User: What surface does this nanobody cover on its target, a GNAT family N-acetyltransferase from the Terrabacteria group?

Target: MEDLRVRVATPADGEVIAAVLTASWGGTLMVGHSTVYDALELPALLAERDSEVVGLLTYALGRDGLEVVTLDATVPRIGVGSALLAAAADTARDAGAERVWLVTTNDNLDALRFYQRRGMRIVDVSPGAVDAARSLKPSIPATGAYGIPLHDEITLELRL

Starting nanobody: QVQLVESGGGLVQPGGSLRLSCAASGFTISDYQMSWVRQAPGEGFEWVSSIYTDGSTSDGDSAKGRFTTSRDDAKNTLYLQMSNLQPEDTGVYYCATSHQYGGAAFGPSWGQGTQVTVSS

The predicted pose of the binder on its target:
């Protein structure tokens, strides 16, 4: 039914990556765990259907494993998020990393459901970390998804 | 099916007004931060504005003073009221779910866009 493919981004993809990041995040700068990333400069995976980009995953590979910095599915419910996460796990294994991990927020119930159903487990909660992060990104709203007050970081991981 | 459909674009004279709509189905837009984004011919994407779950808005530099983002929860529809349009506002306008925080977020959809053309 869907013909999904995941591929490694190249410099030629810069425009489409910037478009997805801008639509999803208001720009290319991402904040999490007291760190600021320019996600446009990170390695990325693209999900395509019929040669159209339908998803994006940006990541940072380091001592602590592969961190998913952004994951965007622009067409829901056709397996884009799952395909991107699986490809990130393959990328992590090929690099010798021991885990795939990420930070999300207390309000992002959809992400919590999505990641846990795919085998990721909560390994840390940082109460108030979003409150502190507003010094790095003042545009962070007080109220998040579902009208939930936005305060806390939640770390999930998948051991490889 | 989760879907966002933009409409209301068209050809206008400089100084004119348009109201863009983004009809959502398959999810409740008031549960999410929503954004308008545009792409001018031959240029990259520009964030226009966002509306948060509490109804407050944040505007990009190009939108301040001229564009108003709003939401009709009963119709599950996002709006962009544009006034005093100039040729520089020409482009395709998209709506999307969006986020301002978190290393990883999962958004449900983008629309396919509606064309706005401002010319004499």
């Amino acid at each position: 039914m869907e013909d999904l493919r995941v591929r490694v981004a190249t410099p030629a993809d810069g425009e489409v990556i910037a478009a997805v990041l801008t639509a999803s995040w208001g720009g290319t700068l991402m904040v999490g765990h007291s760190t600021v990333y320019d996600a446009l400069e990170l390695p990325a995976l693209l999900a395509e259907r019929d040669s159209e980009v339908v998803g994006l995953l940006t990541y940072a590979l380091g001592r602590d494993g592969l961190e998913v910095v952004t994951l965007d599915a622009t067409v829901p419910r056709i397996g884009v998020g799952s395909a991107l996460l699986a490809a990130a796990a393959d990328t992590a294994r090929d690099a010798g990393a021991e885990r795939v991990w990420l930070v999300t927020t207390n309000d992002n119930l959809d992400a919590l459901r999505f990641y846990q159903r795919r085998g990721m487990r909560i390994v840390d909660v940082s109460p108030g970390a979003v409150d502190a992060a507003r010094s790095l990104k003042p545009s962070i709203p007080a109220t998040g998804a579902y009208g939930i007050p936005l305060h806390d970081e939640i770390t999930l991981e998948l051991r490889l | 099916q989760v879907q966002l459909v933009e409409s209301g674009g068209g050809l206008v004279q400089p100084g004119g007004s348009l109201r863009l709509s983004c009809a959502a189905s398959g999810f409740t837009i008031s549960d999410y931060q929503m954004s308008w984004v545009r792409q001018a011919p031959g240029e990259g994407f520009e964030w226009v504005s966002s509306i948060y779950t509490d109804g407050s808005t944040s505007d990009g530099d190009s939108a301040k003073g001229r564009f108003t983002t709003s939401r009709d929860d009963a119709k599950n529809t996002l709006y962009l009221q544009m006034s005093n349009l100039q040729p520089e506002d020409t482009g395709v306008y998209y709506c999307a779910t969006s986020h301002q925080y978190g290393g990883a977020a999962f958004g449900p959809s983008w629309g396919q866009g509606t064309q706005v053309t401002v010319s004499s």

Reply: It covers a patch of helices, strands and loops. The binder's CDR3 reaches target W25, V103, F114 and E153, its framework rests on the helix around target A23, and CDR1 and CDR2 meet the stretch from target P141 to Y146. Numbering runs sequentially along each chain, without an antibody scheme. All structures and binding effects here are computed rather than measured.

User: What does Y52->W + Y101->Q + G102->F do to the binder?

Reply: Y52 rests on target P141, and G102 only grazes the target. Y101 sits among target V31, G32, T105, V130, A133 and I140 and hydrogen-bonds to E153. Predicted affinity is far lower, with no reliable pose, so the starting design remains the current lead. Losing the enclosed tyrosine may matter, but so may either added bulky ring.

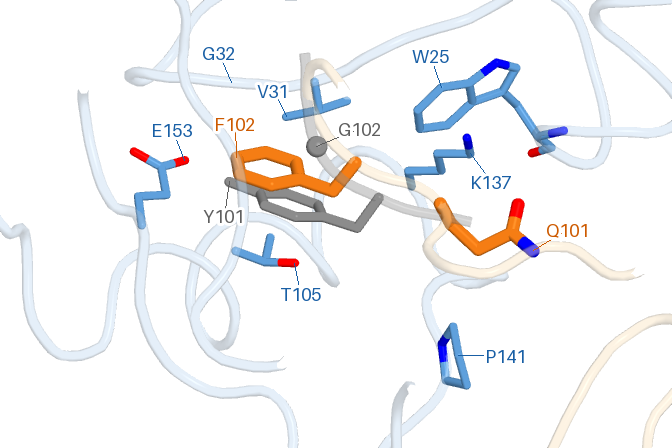
Y101->Q and G102->F near target W25, V31 and E153, with old side chains gray, new ones orange and target residues blue. The close-ups each come from a single predicted structure, whose polar contacts are dashed; the description keeps to bonds found in a majority of the models.

User: And Y32->N + Y101->F?

Reply: Binder Y32 lies against target D110 and hydrogen-bonds to it and Y146, while Y101 bonds to target E153. Computed binding goes down sharply, and no pose is dependable. Phenylalanine keeps the ring but lacks the hydroxyl, a possible cost that cannot be separated from shortening residue 32.

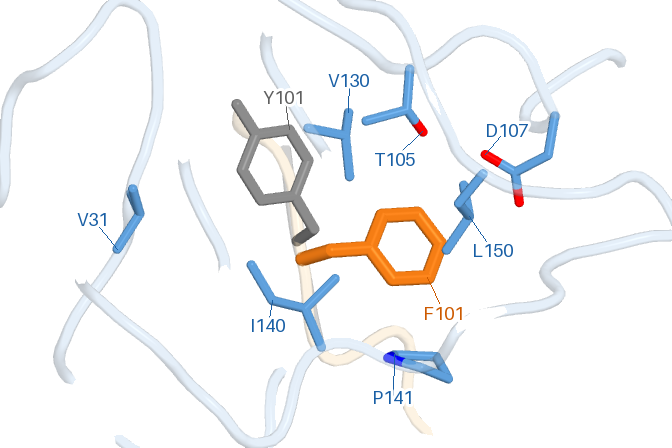
Y101->F beside target V31, T105, V130 and I140.

User: What about T53->I + S98->G + G102->L?

Reply: Binder T53 hydrogen-bonds to the backbone of target G144 and touches A145, S98 leans on target S24, and G102 makes little contact. This design is a poorer predicted binder. The pose shifts, and L102 meets target M30, V31, G32 and Y37, but I53 and G98 hardly reach the target. The new packing apparently fails to repay the losses.

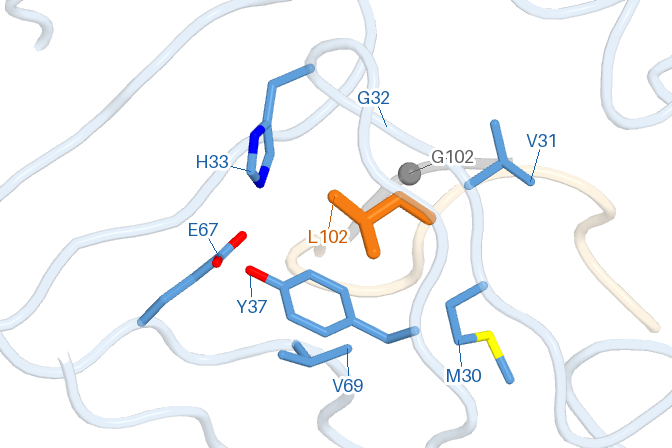
G102->L with target M30, V31, G32 and Y37.

User: How does Y32->F + S98->E fare?

Reply: Binder Y32 bonds to target D110 and Y146, and S98 sits against target S24. The design is predicted to bind much more weakly and has no trustworthy pose. The missing hydroxyl could be responsible, as could a long, charged glutamate in a small residue's place.

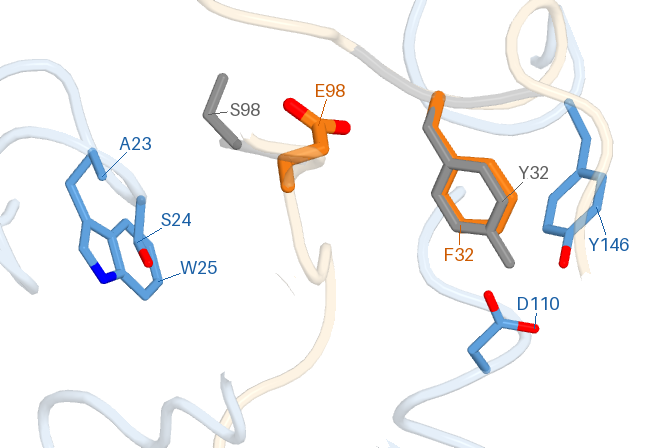
Y32->F and S98->E laid onto the earlier pose, near target S24, D110 and Y146.

User: What happens with H99->S + G103->R?

Reply: Binder H99 rests on target W25 and pairs backbone to backbone with S24; G103 pairs likewise with target V103. Predicted affinity is lower. S99 keeps its contacts, but in a shifted pose R103 hydrogen-bonds to target H33 and forms a salt bridge with E67 instead of pairing with V103. Arginine may be too large for the original site.

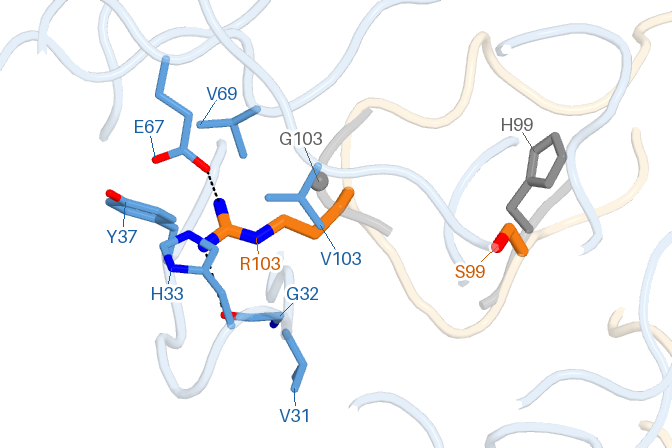
G103->R and H99->S with target H33, Y37, E67 and V103.

User: And D31->G + T97->G + S109->R?

Reply: Binder D31 contacts target Y146, including a backbone hydrogen bond, while T97 and S109 only skim the target. Computed binding is about unchanged, and the current lead stays. The new residues make little contact, and the pose moves. Binder Y32 loses its hydrogen bonds, but binder V2 and G26 pick up target Y146, which perhaps compensates.

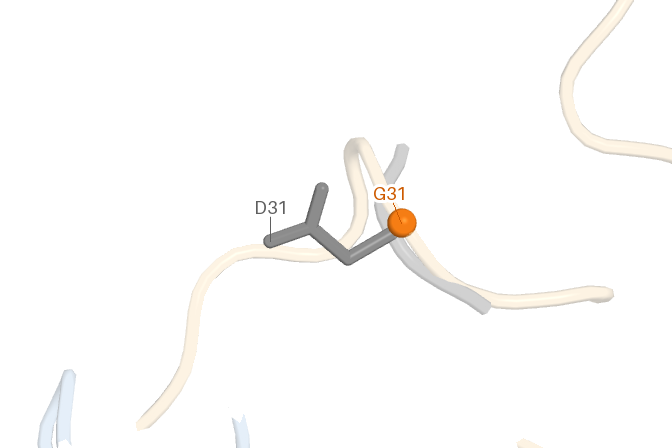
D31->G with the old binder laid onto the new pose and no target residue close enough to draw.

User: What does Y101->K + A105->V do?

Reply: Binder Y101 fills the site beside target E153, and A105 touches target W25. The result is a far poorer predicted binder without a credible pose. Lysine could in principle pair with glutamate, but it may fill the largely nonpolar site badly, and valine may add crowding.

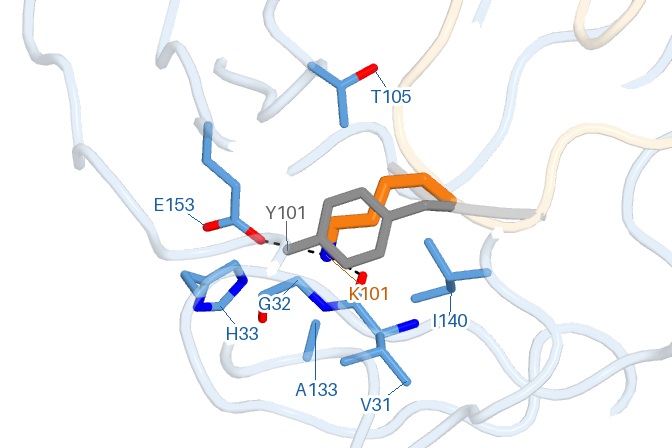
Y101->K among target V31, T105, I140 and E153.

User: How about T53->S + S109->P?

Reply: Binder T53 bonds to the backbone of target G144, and S109 just brushes target T74 and P76. Predicted affinity is much lower, and no pose is convincing. Serine retains a hydroxyl, so the contacts offer little explanation; proline might distort the base of CDR3.

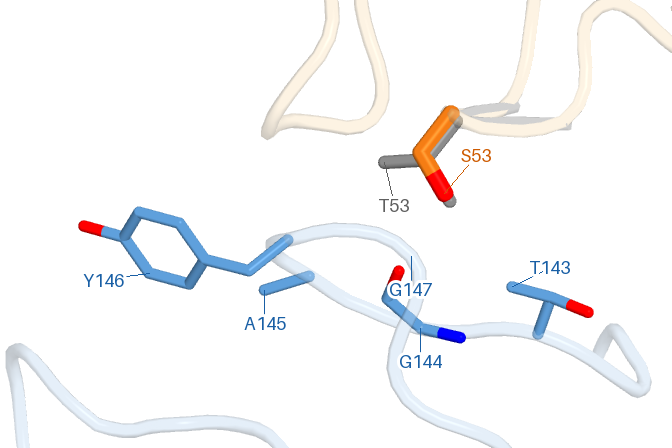
T53->S laid onto the earlier pose, beside target T143, G144 and A145.

User: What comes of G26->S + D31->L + T53->W?

Reply: Binder G26 has no lasting contact, D31 meets target Y146, and T53 meets target G144 and A145. Computed binding goes down steeply, leaving no reliable pose. Tryptophan may be too bulky against that stretch, though the CDR1 mutations could contribute.

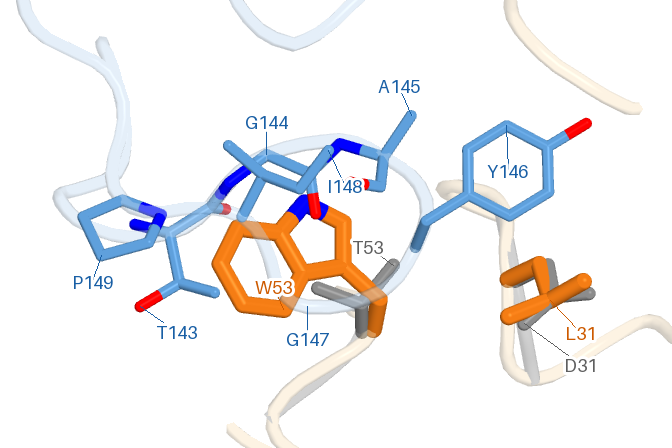
T53->W and D31->L laid onto the earlier pose, near target G144, A145 and Y146.

User: And Y32->N + Y101->W?

Reply: These binder tyrosines bond to target D110 and Y146, and to target E153, respectively. The design is predicted to bind far more weakly, with its placement uncertain. Tryptophan may not fit the tyrosine's site, but Y32->N also accompanied the phenylalanine and could explain both results.

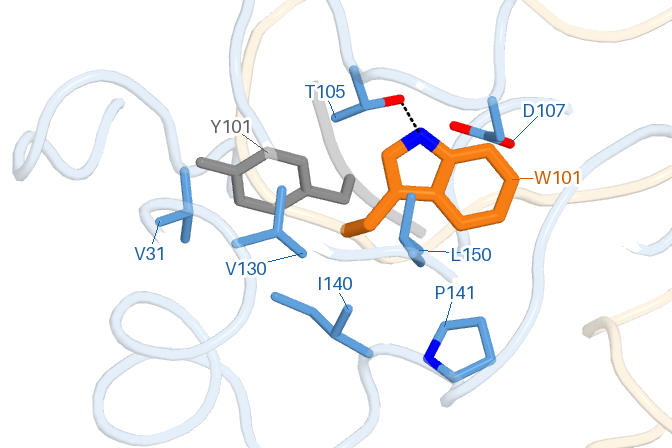
Y101->W with target V31, T105, V130 and I140.

User: What about Y32->V + H99->T?

Reply: Binder Y32 reaches target D110 and Y146, and H99 meets target S24 and W25. Predicted affinity is far lower, and no pose can be trusted. Both rings give way to short, branched side chains, which might lose packing or alter the loops' shapes.

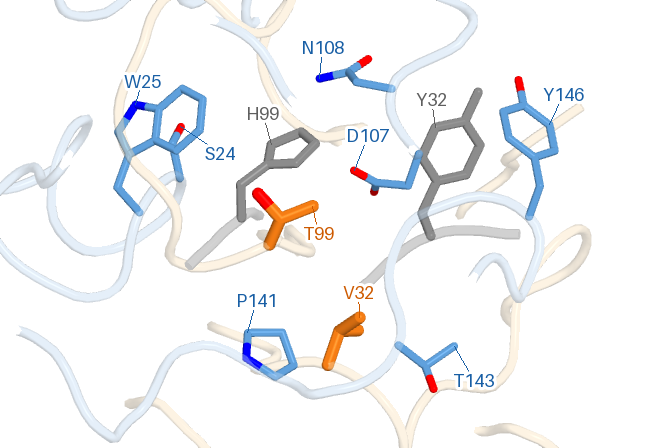
H99->T and Y32->V near target S24, W25 and Y146.

User: How does Y32->N + H99->D + Y101->M do?

Reply: These binder positions contact target D110, W25 and E153, respectively, among others. This is a much poorer predicted binder, lacking a dependable pose. Methionine cannot replace tyrosine's hydroxyl, but with all those rings removed together, no single cause stands out.

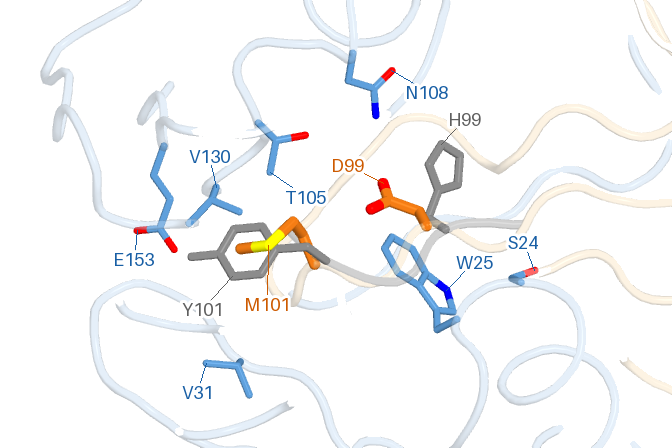
Y101->M and H99->D near target W25, V31 and E153.

User: And H99->Y + G103->R?

Reply: Binder H99 and G103 make backbone bonds to target S24 and V103, and H99 also touches W25. Computed binding goes down. Y99 preserves those S24 and W25 contacts, while the pose shifts and R103 again trades V103 for a salt bridge with target E67. The repeat suggests that arginine displaces the loop, although it never appears alone.

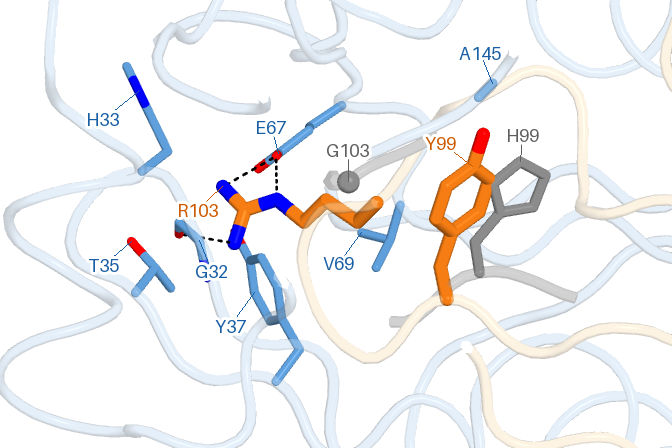
G103->R and H99->Y with target G32, Y37, E67 and V69.

User: What does H99->Y + A105->I give?

Reply: Both binder residues rest on target W25, and H99 also bonds to S24. The design is predicted to bind more weakly. In a shifted pose, I105 touches W25, while Y99 keeps the backbone bond but loses its W25 packing. There may be too little room for both larger side chains.

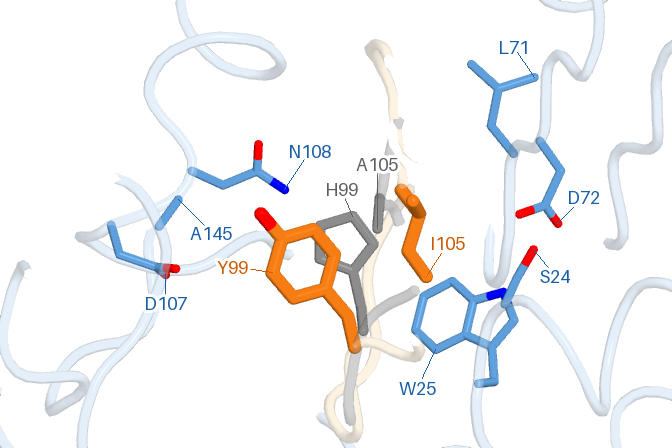
H99->Y and A105->I around target S24, W25 and L71.

User: What about S98->A + G103->A + F106->P?

Reply: Binder S98 touches target S24, G103 pairs with target V103, and F106 lies against target F114. Predicted affinity is higher, and this design becomes the current lead.

A103 keeps the V103 pairing, packs against target L102 and gains a backbone bond to target T104. P106 contacts target L71, G81 and F114, while A98 makes only light contact. Compact side chains may let CDR3 seat more closely, though no single mutation can take the credit.

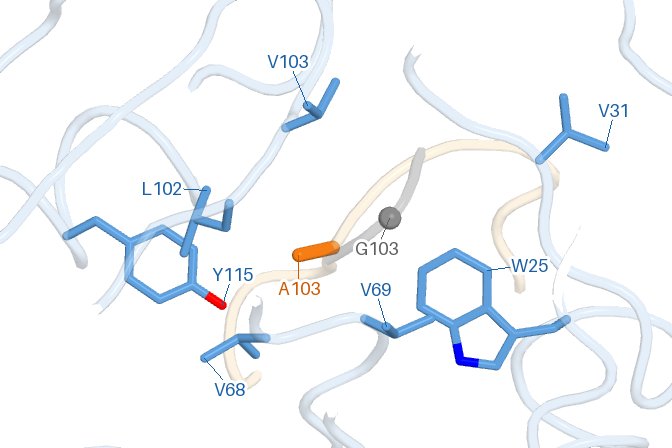
G103->A with target V69, L102, V103 and Y115.

User: From that lead, what does Q100->T + P106->T do?

Reply: Binder Q100 bonds through its backbone to target K137, hydrogen-bonds to S139, and contacts I140 and P141. P106 touches target L71, G81 and F114. Computed binding goes up, making this the current lead.

T100 loses S139 but keeps the rest, and T106 retains only F114. Binder T53 gains a bond to the backbone of target T143, while A103 loses its bond to target T104. These contacts do not clearly explain the gain; the loop may simply settle better.

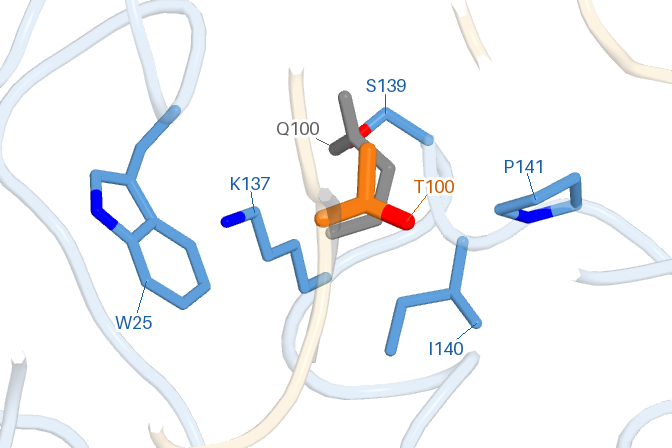
Q100->T beside target K137, S139, I140 and P141.

User: And Y32->I + T53->I + A105->D?

Reply: In the current lead, Y32 bonds to target D110 and Y146, T53 bonds to the backbone of target T143 and G144, and A105 touches target F114 and Y115. Predicted affinity is much lower, with no credible pose. Isoleucine side chains cannot hydrogen-bond, and aspartate brings charge to an aromatic patch; either effect could hurt.

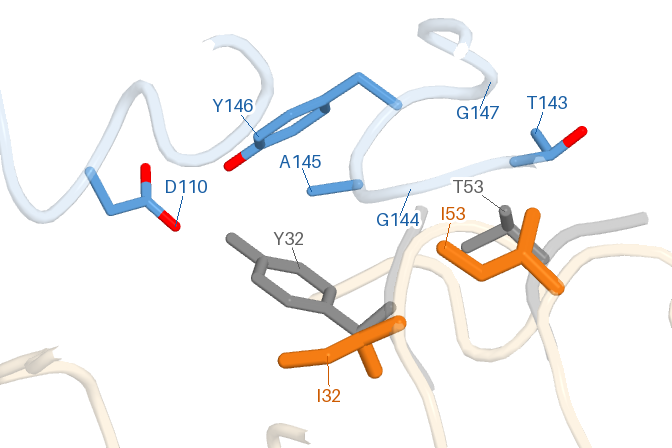
T53->I and Y32->I near target D110, T143, G144 and Y146.

User: How does H99->Y + T106->L fare?

Reply: Binder H99 meets target S24 and W25, and T106 rests on target F114. The design is predicted to bind far more weakly. Both new residues keep those contacts, though binder A103 loses target L102 and binder S109 loses target T74. Such modest changes do not account for the size of the drop.

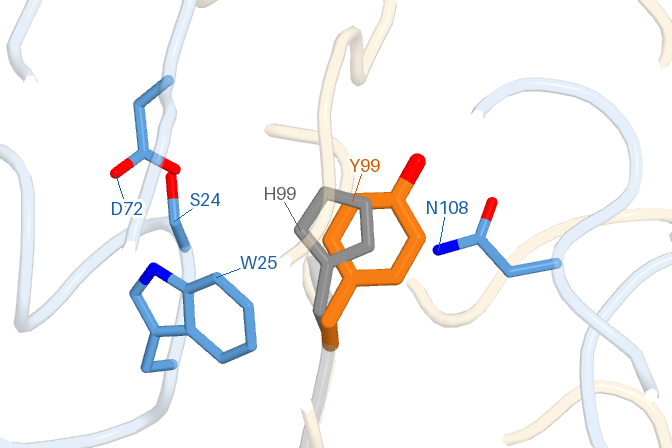
H99->Y with target S24, W25, D72 and N108.

User: Which design comes out best overall?

Reply: The one carrying S98->A + Q100->T + G103->A + F106->T. Its predicted affinity is far higher than the starting nanobody's, although the modelled interface is only moderately confident.

Final nanobody: QVQLVESGGGLVQPGGSLRLSCAASGFTISDYQMSWVRQAPGEGFEWVSSIYTDGSTSDGDSAKGRFTTSRDDAKNTLYLQMSNLQPEDTGVYYCATAHTYGAAATGPSWGQGTQVTVSS

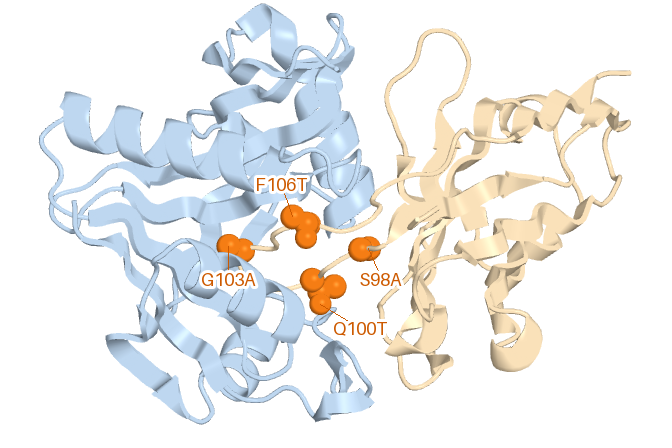
The whole final complex, with the target pale blue, the binder pale orange and side chains that differ from the start as orange spheres.

User: So what does this target want from a binder?

Reply: The predictions favor a CDR3 that keeps backbone bonds to target S24, K137 and V103, with tyrosine at binder 101 filling the site beside target E153. Around it they favor compact residues: alanine at binder 98, 103 and 105, and threonine at 100 and 106. Histidine at 99 remains the preferred partner for target W25.

Outside CDR3, they favor keeping binder Y32 near target D110 and Y146, and a small hydrogen-bonding threonine at 53 against target T143 and G144. Hydrophobic framework residues V37, F45 and W110 cover the helix around target A23.

The predictions disfavor replacing binder Y32, H99 or Y101, adding bulk at 53, 102, 103 or 105, and placing acidic residues at 98 or 105. A new salt bridge is no assurance of higher predicted affinity when the pose shifts with it. Because every design combines mutations, these preferences are inferences from patterns, and none is established for a single residue.